Q: What is the target, and where does the binder sit?

A: It is a DUF1904 domain-containing protein, and the binder is a nanobody modelled against a mostly helical patch and an adjoining loop. Nothing here is measured: structures and binding outcomes alike are computed.

Q: The target sequence is: MPHIVFRGITTEQLKHISKPLVEELAEICECGTDNFTLELPSSTFVFNGEEIEAFPLIEVKWFERGQEIRNRFAKAITTYVMDFGLPEVEVVFTVFTESAYYINGKHCAS

The starting nanobody is: EVQLVESGGGLVQAGGSLRLSCAASGRTFIIDFMGWFRQAPGKERTFVARIGIIFGGTYYADSVKGRFTISRDNAKNTVYLQMNSLKPEDTAIYYCAAESKDSGVNEYDYWGQGTQVTVSS

Predicted structure:
């Protein structure tokens, strides 16, 4: 159930990478591609009172799979996004707690 | 293993052009990026350009923007560096490099032997 939030790229860019990226991430996790949600929220970066353009920031929200899998996940995301011709990409991980994740009113720990 | 072989270096007058080639062979399916670096005598190796293997996005050092173009031919596993408006300061050994899935980001783990480019005034 990885939920991946992309900031600092365009809708066209995300659409272009979505299929091959999810196929690679699903192989890394040994799961189906239907387990992935990709989101592009509207965002504005502000620095020193001004709107600025920042390097892409990608947040992976998931159930923990260990450092080795996390490293491969981060490398794959970074590689695909850098392939747009970008010099820097940031990836951060946020871990779900199973008892705090609800689907139709039922948590994932049960 | 990946092997990289550069070609196309030579002597050229300032203002001229050269096209470098880098042919990749072996386990080429593991390559994520290919690029060019250069090393002038007594200097450290510096980045010139890179291209992504999946979508072909390019990134250039400021010193070569607008003059150099990196491109690739996926069918031949070959990357090119078209160098236009050459200057004496472009004189260097030019190295092809590849970043594989097994290395870290911006860590090039495969290197060619280098090809000499000399730009005369």
């Amino acid at each position: 159930m990885p939920h991946i939030v992309f900031r600092g790229i365009t809708t066209e860019q995300l659409k272009h990478i979505s299929k091959p990226l999810v196929e690679e991430l699903a192989e890394i996790c040994e799961c189906g591609t239907d387990n992935f949600t990709l989101e592009l929220p509207s965002s504005t970066f502000v620095f020193n009172g001004e709107e600025i353009e920042a390097f892409p920031l990608i947040e992976v929200k998931w159930f923990e799979r260990g450092q080795e899998i996390r490293n491969r996940f981060a490398k794959a995301i970074t590689t695909y996004v850098m392939d747009f011709g970008l010099p820097e990409v940031e990836v951060v991980f946020t871990v779900f707690t199973e008892s705090a994740y609800y689907i139709n009113g039922k948590h994932c720990a049960s | 293993e990946v092997q990289l072989v550069e070609s196309g270096g030579g002597l050229v007058q300032a203002g001229g052009s050269l096209r470098l080639s880098c042919a990749a062979s072996g386990r080429t399916f593991i390559i994520d990026f290919m690029g060019w670096f250069r090393q002038a005598p007594g200097k450290e190796r510096t980045f010139v350009a890179r291209i992504g293997i999946i979508f072909g996005g390019t990134y250039y050092a400021d010193s070569v923007k607008g003059r150099f173009t990196i491109s690739r031919d996926n069918a031949k596993n070959t990357v090119y560096l078209q160098m236009n408006s050459l200057k004496p300061e472009d004189t260097a050994i030019y190295y092809c490099a590849a970043e594989s899935k097994d290395s870290g980001v911006n860590e090039y783990d495969y290197w060619g032997q280098g090809t000499q480019v000399t730009v005369s005034s």

Which residues form the site?

A: Numbering each chain sequentially, the target offers His16, Ile17, Glu24, Lys75, Thr78 to Tyr80 and Met82 to Phe84 in helices, and Gly85 to Pro87 in a loop. All replacements are in the nanobody, and each variant is compared with the best design so far, the incumbent.

Q: Gly57 in CDR2 hydrogen-bonds to target Asp83, and the Ser100 backbone in CDR3 to target Lys75. True or false: alanine in place of Gly57, with isoleucine in place of Ser100, would cost predicted binding.

A: True, much is lost. No reliable pose emerges. Even a methyl group may crowd position 57, though either replacement could be responsible.

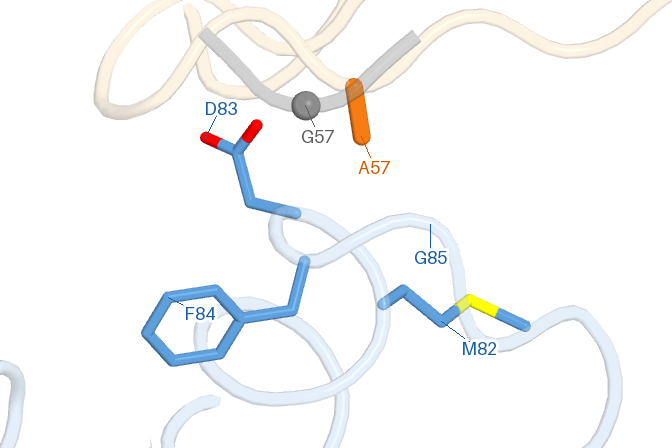
Alanine in place of Gly57 near target Asp83, with old side chains gray, new ones orange and target residues blue. Here and below, any dashes link polar atoms that lie close in one sampled model; the text goes by what most predictions agree on, which may be fewer bonds.

Q: Tyr59 rests on target Pro87. Is aspartate in place of Gly57, with lysine in place of Tyr59, expected to increase affinity?

A: No; a large decrease is expected, and the pose is uncertain. Aspartate could repel target Asp83, while lysine gives up a ring suited to proline.

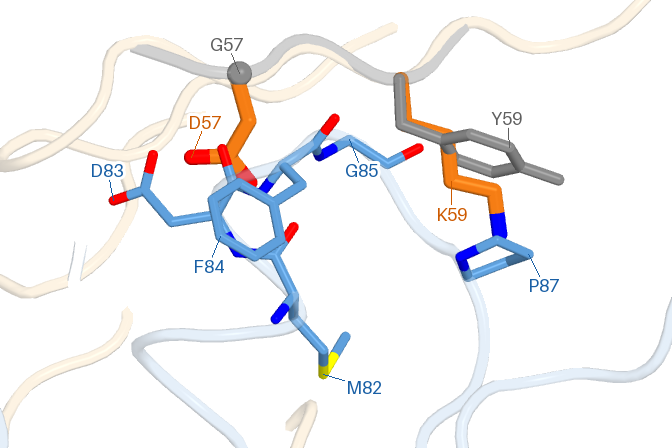
Asp57 and Lys59, laid onto the incumbent's pose, near target Asp83 and Pro87.

Q: Phe33 in CDR1 lies against target Thr79, Met82 and Asp83, and Phe55 against His16, Ile17, Tyr80 and Asp83. Does isoleucine in place of each render the binder less effective?

A: Yes, less effective, by prediction. The model cannot place it with confidence. Losing both rings may leave too little surface covered.

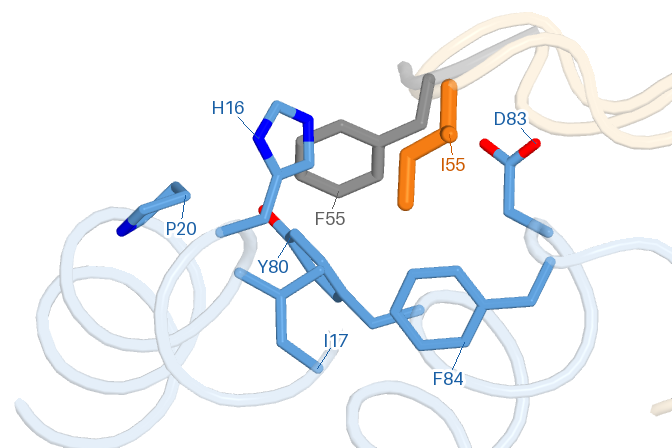
Isoleucine in place of Phe55 near target His16, Ile17 and Tyr80.

Q: Ile53 only grazes target Asp83, and Ser100 bonds to target Lys75. True or false: with methionine in place of Ile53 and threonine in place of Ser100, predicted binding falls below the incumbent's.

A: False; it improves, making this the incumbent. The Met53 backbone bonds to Asp83, and Thr100 keeps the Lys75 bond. Unbranched methionine may let CDR2 settle closer, although the credit cannot be divided.

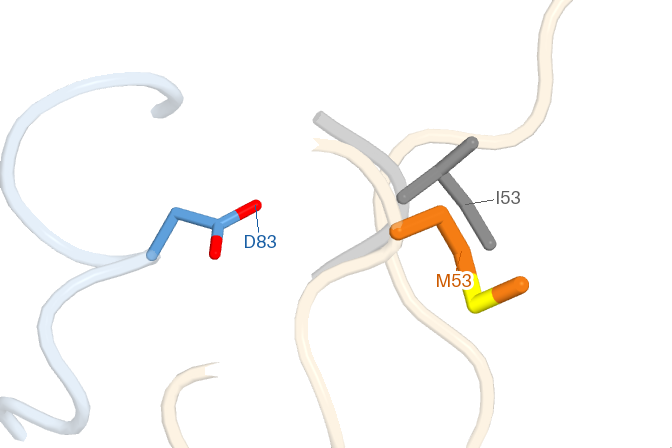
Methionine in place of Ile53 beside target Asp83.

Q: Gly52 brushes target Asp83, and the Ser103 backbone bonds to target Lys75. Is predicted binding enhanced by glutamate in place of Gly52 and asparagine in place of Ser103?

A: No, greatly diminished, with no trustworthy pose. Glutamate plausibly brings bulk and negative charge too near Asp83.

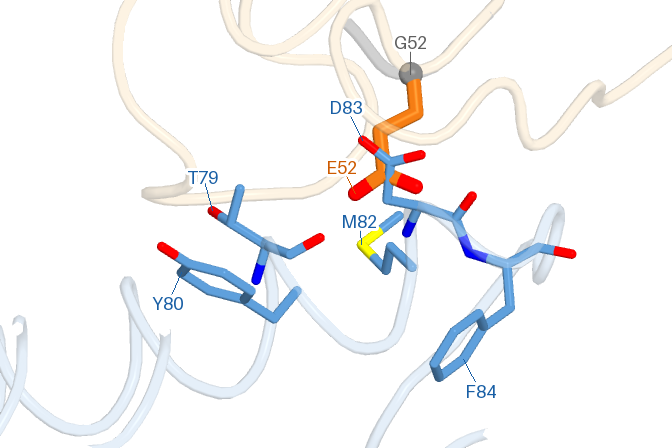
Glu52, laid onto the incumbent's pose, near target Met82 and Asp83.

Q: What is the predicted outcome of alanine in place of Phe33, which covers target Thr79 and Met82, and serine in place of Gly57, which bonds to target Asp83?

A: A large reduction. Ala33 has no lasting contact. Ser57 bonds to Asp83 and Tyr59 gains bonds, but Arg50, Met53 and Lys101 each lose one. The new polar contacts apparently cannot repay the missing ring and rearranged bonding.

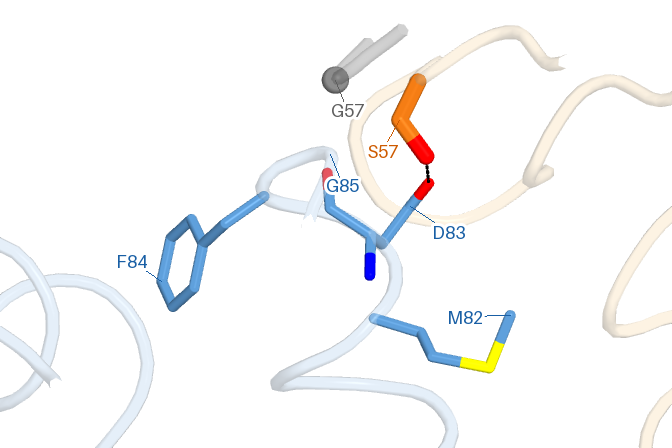
Serine in place of Gly57 beside target Asp83.

Q: Phe55 touches target His16, Ile17, Tyr80 and Asp83, and Lys101 forms a salt bridge with target Glu24. True or false: valine in place of Phe55, with arginine in place of Lys101, would cost predicted binding.

A: False; it gains binding and becomes the incumbent. Val55 exchanges Ile17 and Tyr80 for target Phe84, while Arg101 keeps the bridge. Compact valine may fit more snugly, but arginine could also contribute.

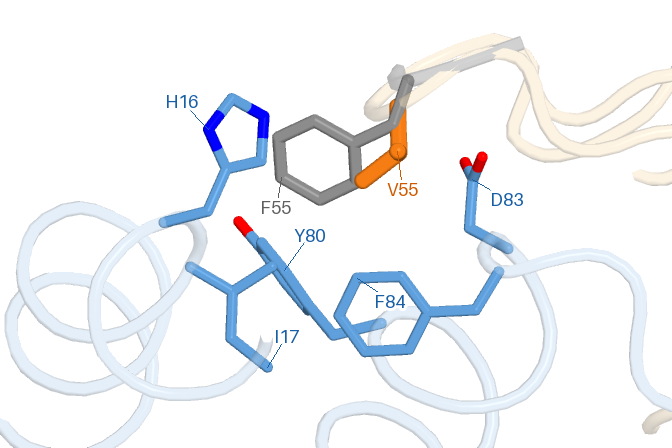
Valine in place of Phe55 near target His16 and Phe84.

Q: Gly57 bonds to target Asp83, and Thr58 skims target Gly85. Is glutamate in place of Gly57, with glycine in place of Thr58, expected to increase affinity?

A: No; a decrease is expected. Glu57 reaches target Phe84 and keeps the bond to Asp83's backbone, but loses that to its side chain. Gly52 gains a bond there, yet adjacent acids and a looser loop may outweigh it.

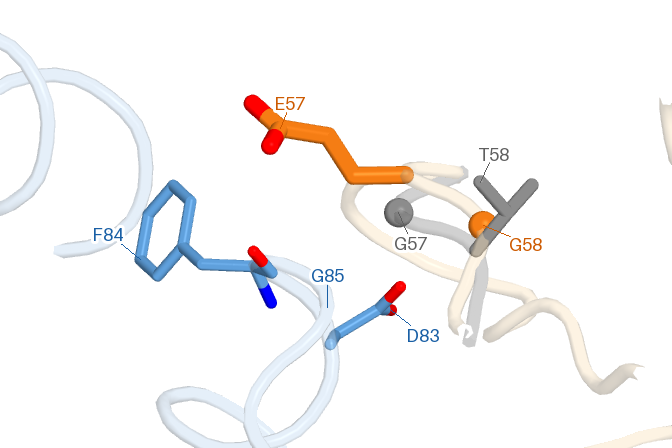
Glu57 and Gly58 near target Asp83, Phe84 and Gly85.

Q: Gly57 and Thr100 make backbone bonds to target Asp83 and Lys75, respectively. Does tryptophan in place of Gly57, with glutamine in place of Thr100, render the binder less effective?

A: Yes, far less in the prediction, and its placement is unresolved. Tryptophan probably cannot fit where the backbone approaches so closely.

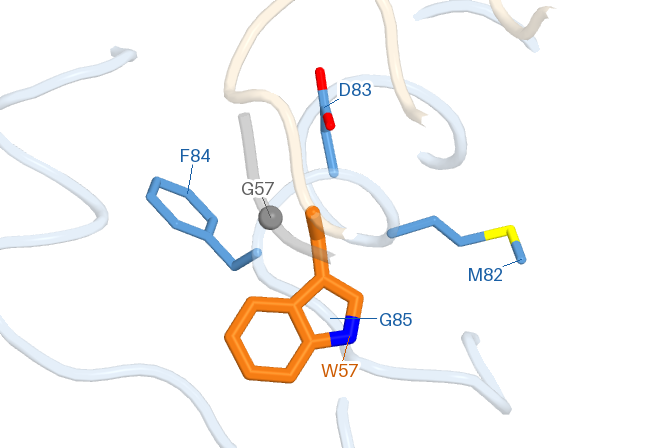
Tryptophan in place of Gly57 near target Asp83 and Phe84.

Q: Arg50 bonds to the backbone of target Leu86, and Val55 touches target His16, Asp83 and Phe84. True or false: with lysine in place of Arg50 and threonine in place of Val55, predicted binding falls below the incumbent's.

A: True, far below. Thr55 adds bonds to Asp83, but Gly57 loses one and Lys50 misses Leu86. Charge alone may not substitute for arginine's reach.

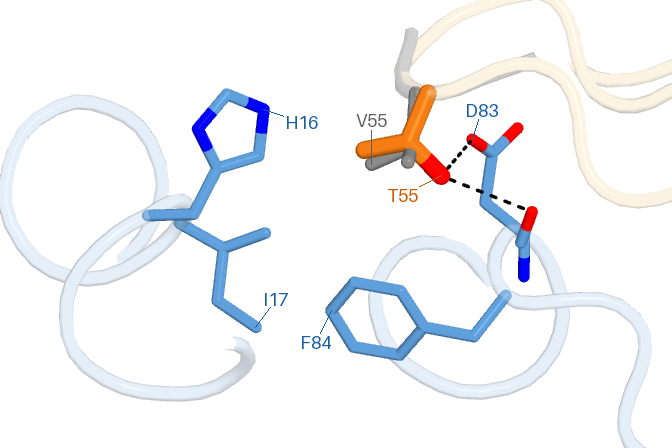
Threonine in place of Val55 near target His16, Asp83 and Phe84.

Q: Ile54 leans on target Tyr80 and bonds to Asp83, and Ser103 bonds to target Lys75. Is predicted binding enhanced by glutamate in place of Ile54 and leucine in place of Ser103?

A: No, sharply diminished. Glu54 leaves Tyr80, Leu103 disengages, and Met53 and Gly57 each lose a bond to Asp83. Despite new contacts from Val105 and Asn106, both loops seem to fit less well.

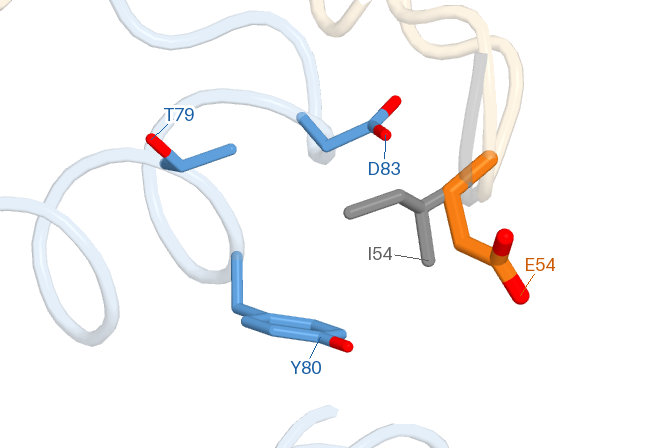
Glutamate in place of Ile54 near target Tyr80 and Asp83.

Q: Phe29 makes no persistent contact, while Ile54 meets target Tyr80 and Asp83. What is the predicted outcome of serine in place of Phe29 and histidine in place of Ile54?

A: An improvement, and both carry forward. His54 retains both contacts, Ser29 makes none, and Arg101 loses its bridge to target Glu24. Histidine's ring may suit Tyr80, but the contacts do not explain the gain.

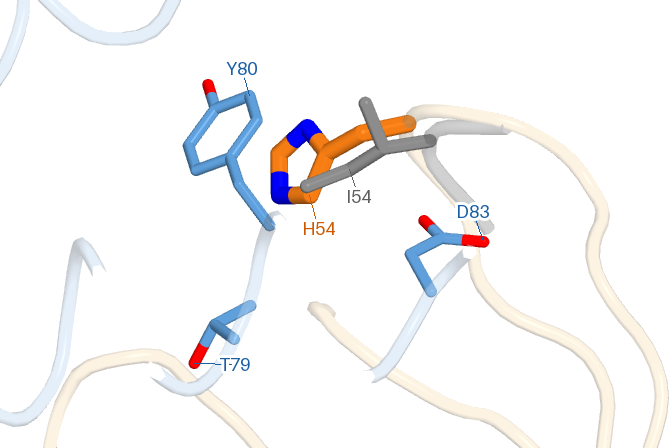
Histidine in place of Ile54 near target Tyr80 and Asp83.

Q: Thr58 grazes target Gly85, and Thr100 bonds to target Lys75. True or false: tyrosine in place of Thr58, with phenylalanine in place of Thr100, would cost predicted binding.

A: True, binding is lost. Neither ring finds new packing, and Arg101 regains contacts with target Glu24 and Lys75, so the cause is unclear.

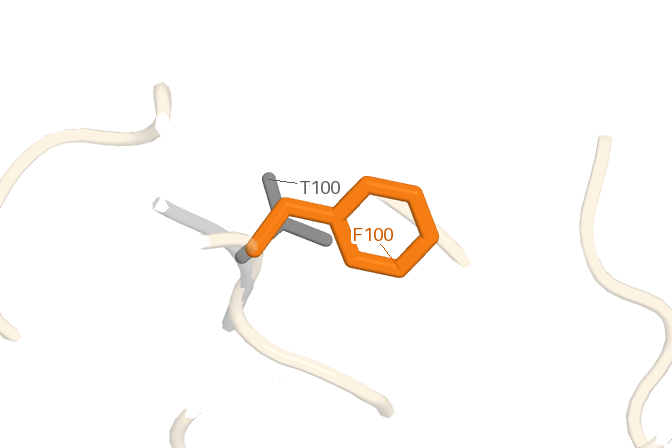
Phenylalanine in place of Thr100, with no target residue close enough to draw.

Q: Val55 touches target His16, Asp83 and Phe84, and Val105 nestles against target Lys75, Thr78 and Met82. Is phenylalanine in place of Val55, with asparagine in place of Val105, expected to increase affinity?

A: No; a large decrease is expected. Phe55 recovers its original contacts, but Asn105 disengages, His54 leaves target Tyr80 and Asp32 loses a salt bridge to Lys75. Polar asparagine probably suits that nonpolar patch poorly.

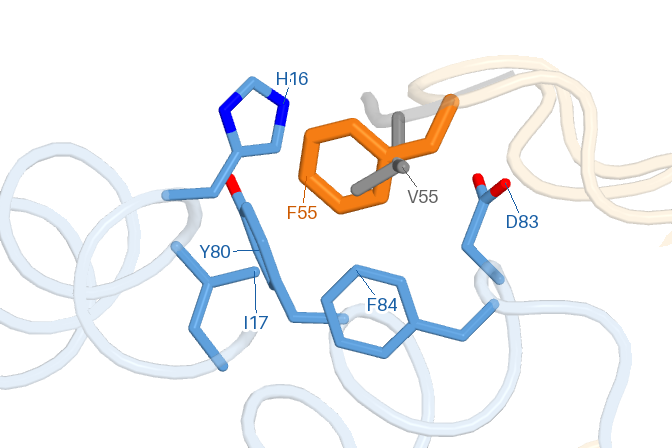
Phenylalanine in place of Val55 near target His16, Ile17 and Tyr80.

Q: His54 rests on target Tyr80, and Glu99 pairs with target Lys75. Does phenylalanine in place of His54, with aspartate in place of Glu99, render the binder less effective?

A: Yes, it is modelled as less effective. Phe54 adds target Ile17 and Pro20, and Asp99 keeps its bridge, but Asp32 loses its own. The shorter acid may disturb the arrangement around Lys75.

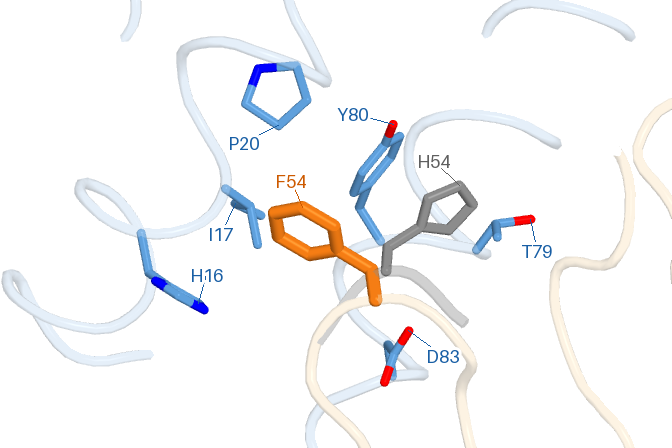
Phenylalanine in place of His54 near target Ile17, Pro20 and Tyr80.

Q: Arg50 bonds to target Leu86, while Arg101 now only brushes target Glu24 and Lys75. True or false: with isoleucine in place of Arg50 and asparagine in place of Arg101, predicted binding falls below the incumbent's.

A: True, by a wide margin. Ile50 loses contact and Asn101 stays peripheral. Tyr59 picks up a bond to Leu86, but apparently cannot stand in for Arg50.

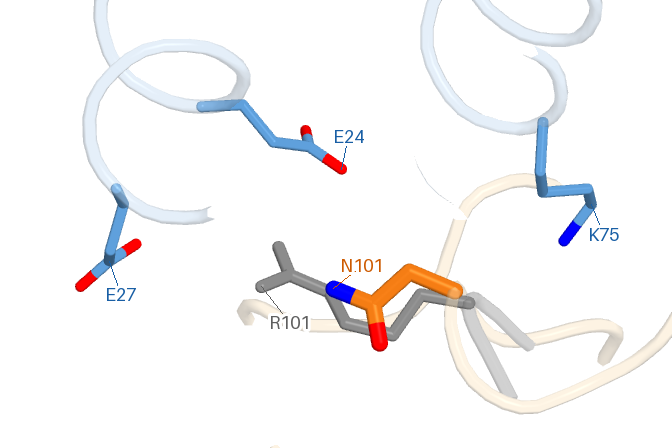
Asparagine in place of Arg101 near target Glu24 and Lys75.

Q: With those same contacts at stake, is predicted binding enhanced by glycine in place of Arg50 and tyrosine in place of Arg101?

A: No, heavily diminished, with no dependable pose. Glycine cannot reach target Leu86, which again suggests that Arg50 matters, though tyrosine may share the blame.

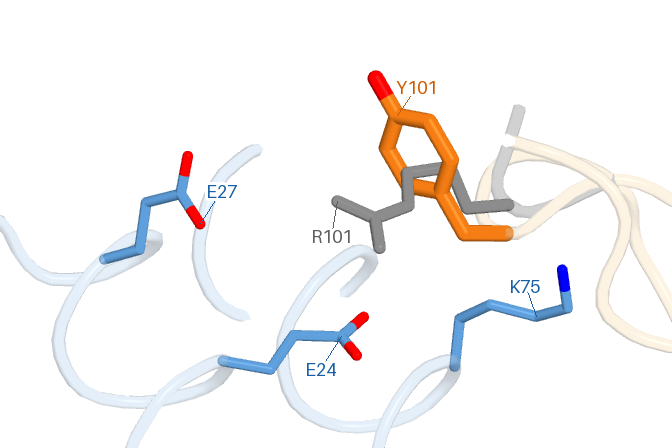
Tyr101, laid onto the incumbent's pose, near target Glu24 and Lys75.

Q: Gly57 bonds to target Asp83, and Tyr59 covers target Pro87. What is the predicted outcome of valine in place of Gly57 and glutamate in place of Tyr59?

A: A large reduction. Val57 presses against target Asp83 through Gly85 but loses the bond between backbones. Glu59 disengages, and Arg50 releases target Leu86. Valine likely pushes CDR2 out of position.

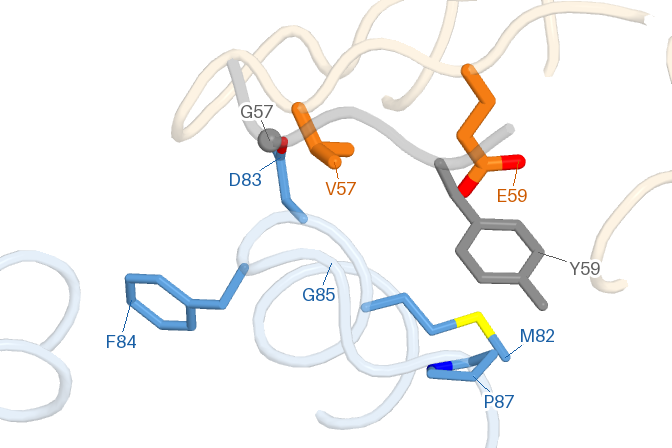
Val57 and Glu59 near target Asp83, Gly85 and Pro87.

Q: Which design is best overall?

A: The one carrying Ser29, Met53, His54, Val55, Thr100 and Arg101. It is predicted to bind far better than the start, with a confidently modelled interface.

Its sequence is: EVQLVESGGGLVQAGGSLRLSCAASGRTSIIDFMGWFRQAPGKERTFVARIGMHVGGTYYADSVKGRFTISRDNAKNTVYLQMNSLKPEDTAIYYCAAETRDSGVNEYDYWGQGTQVTVSS

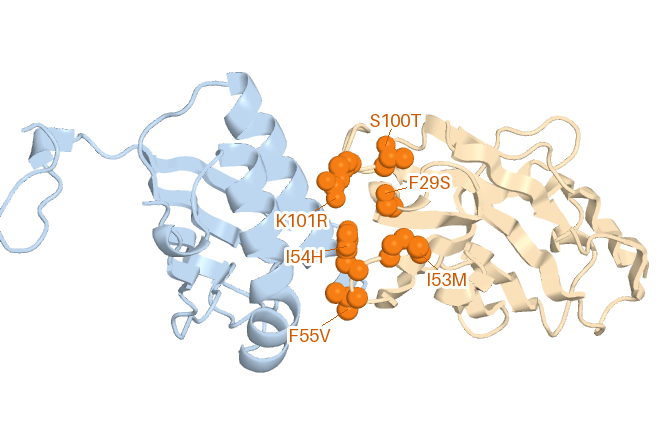
The final complex, with the target pale blue, the binder pale orange and changed side chains as orange spheres.

Q: What does this target want from a binder?

A: The predictions favor a CDR2 backbone, from binder positions 53 to 57, wrapped around target Asp83, with glycine at 57. They favor methionine at 53, histidine at 54 against target Tyr80, and valine at 55 against His16 and Phe84. Binder Arg50 reaches target Leu86, Tyr59 covers Pro87, and Phe33 and Val105 supply nonpolar packing around Met82. Target Lys75 is held by the binder's acids Asp32 and Glu99 and the backbones of Thr100 and Ser103.

Replacements came in pairs, so individual roles remain inferences. Still, the predictions argue against any side chain at 57, acids near target Asp83, bulk at 100 or 103, and giving up Arg50, Phe33, Tyr59 or Val105.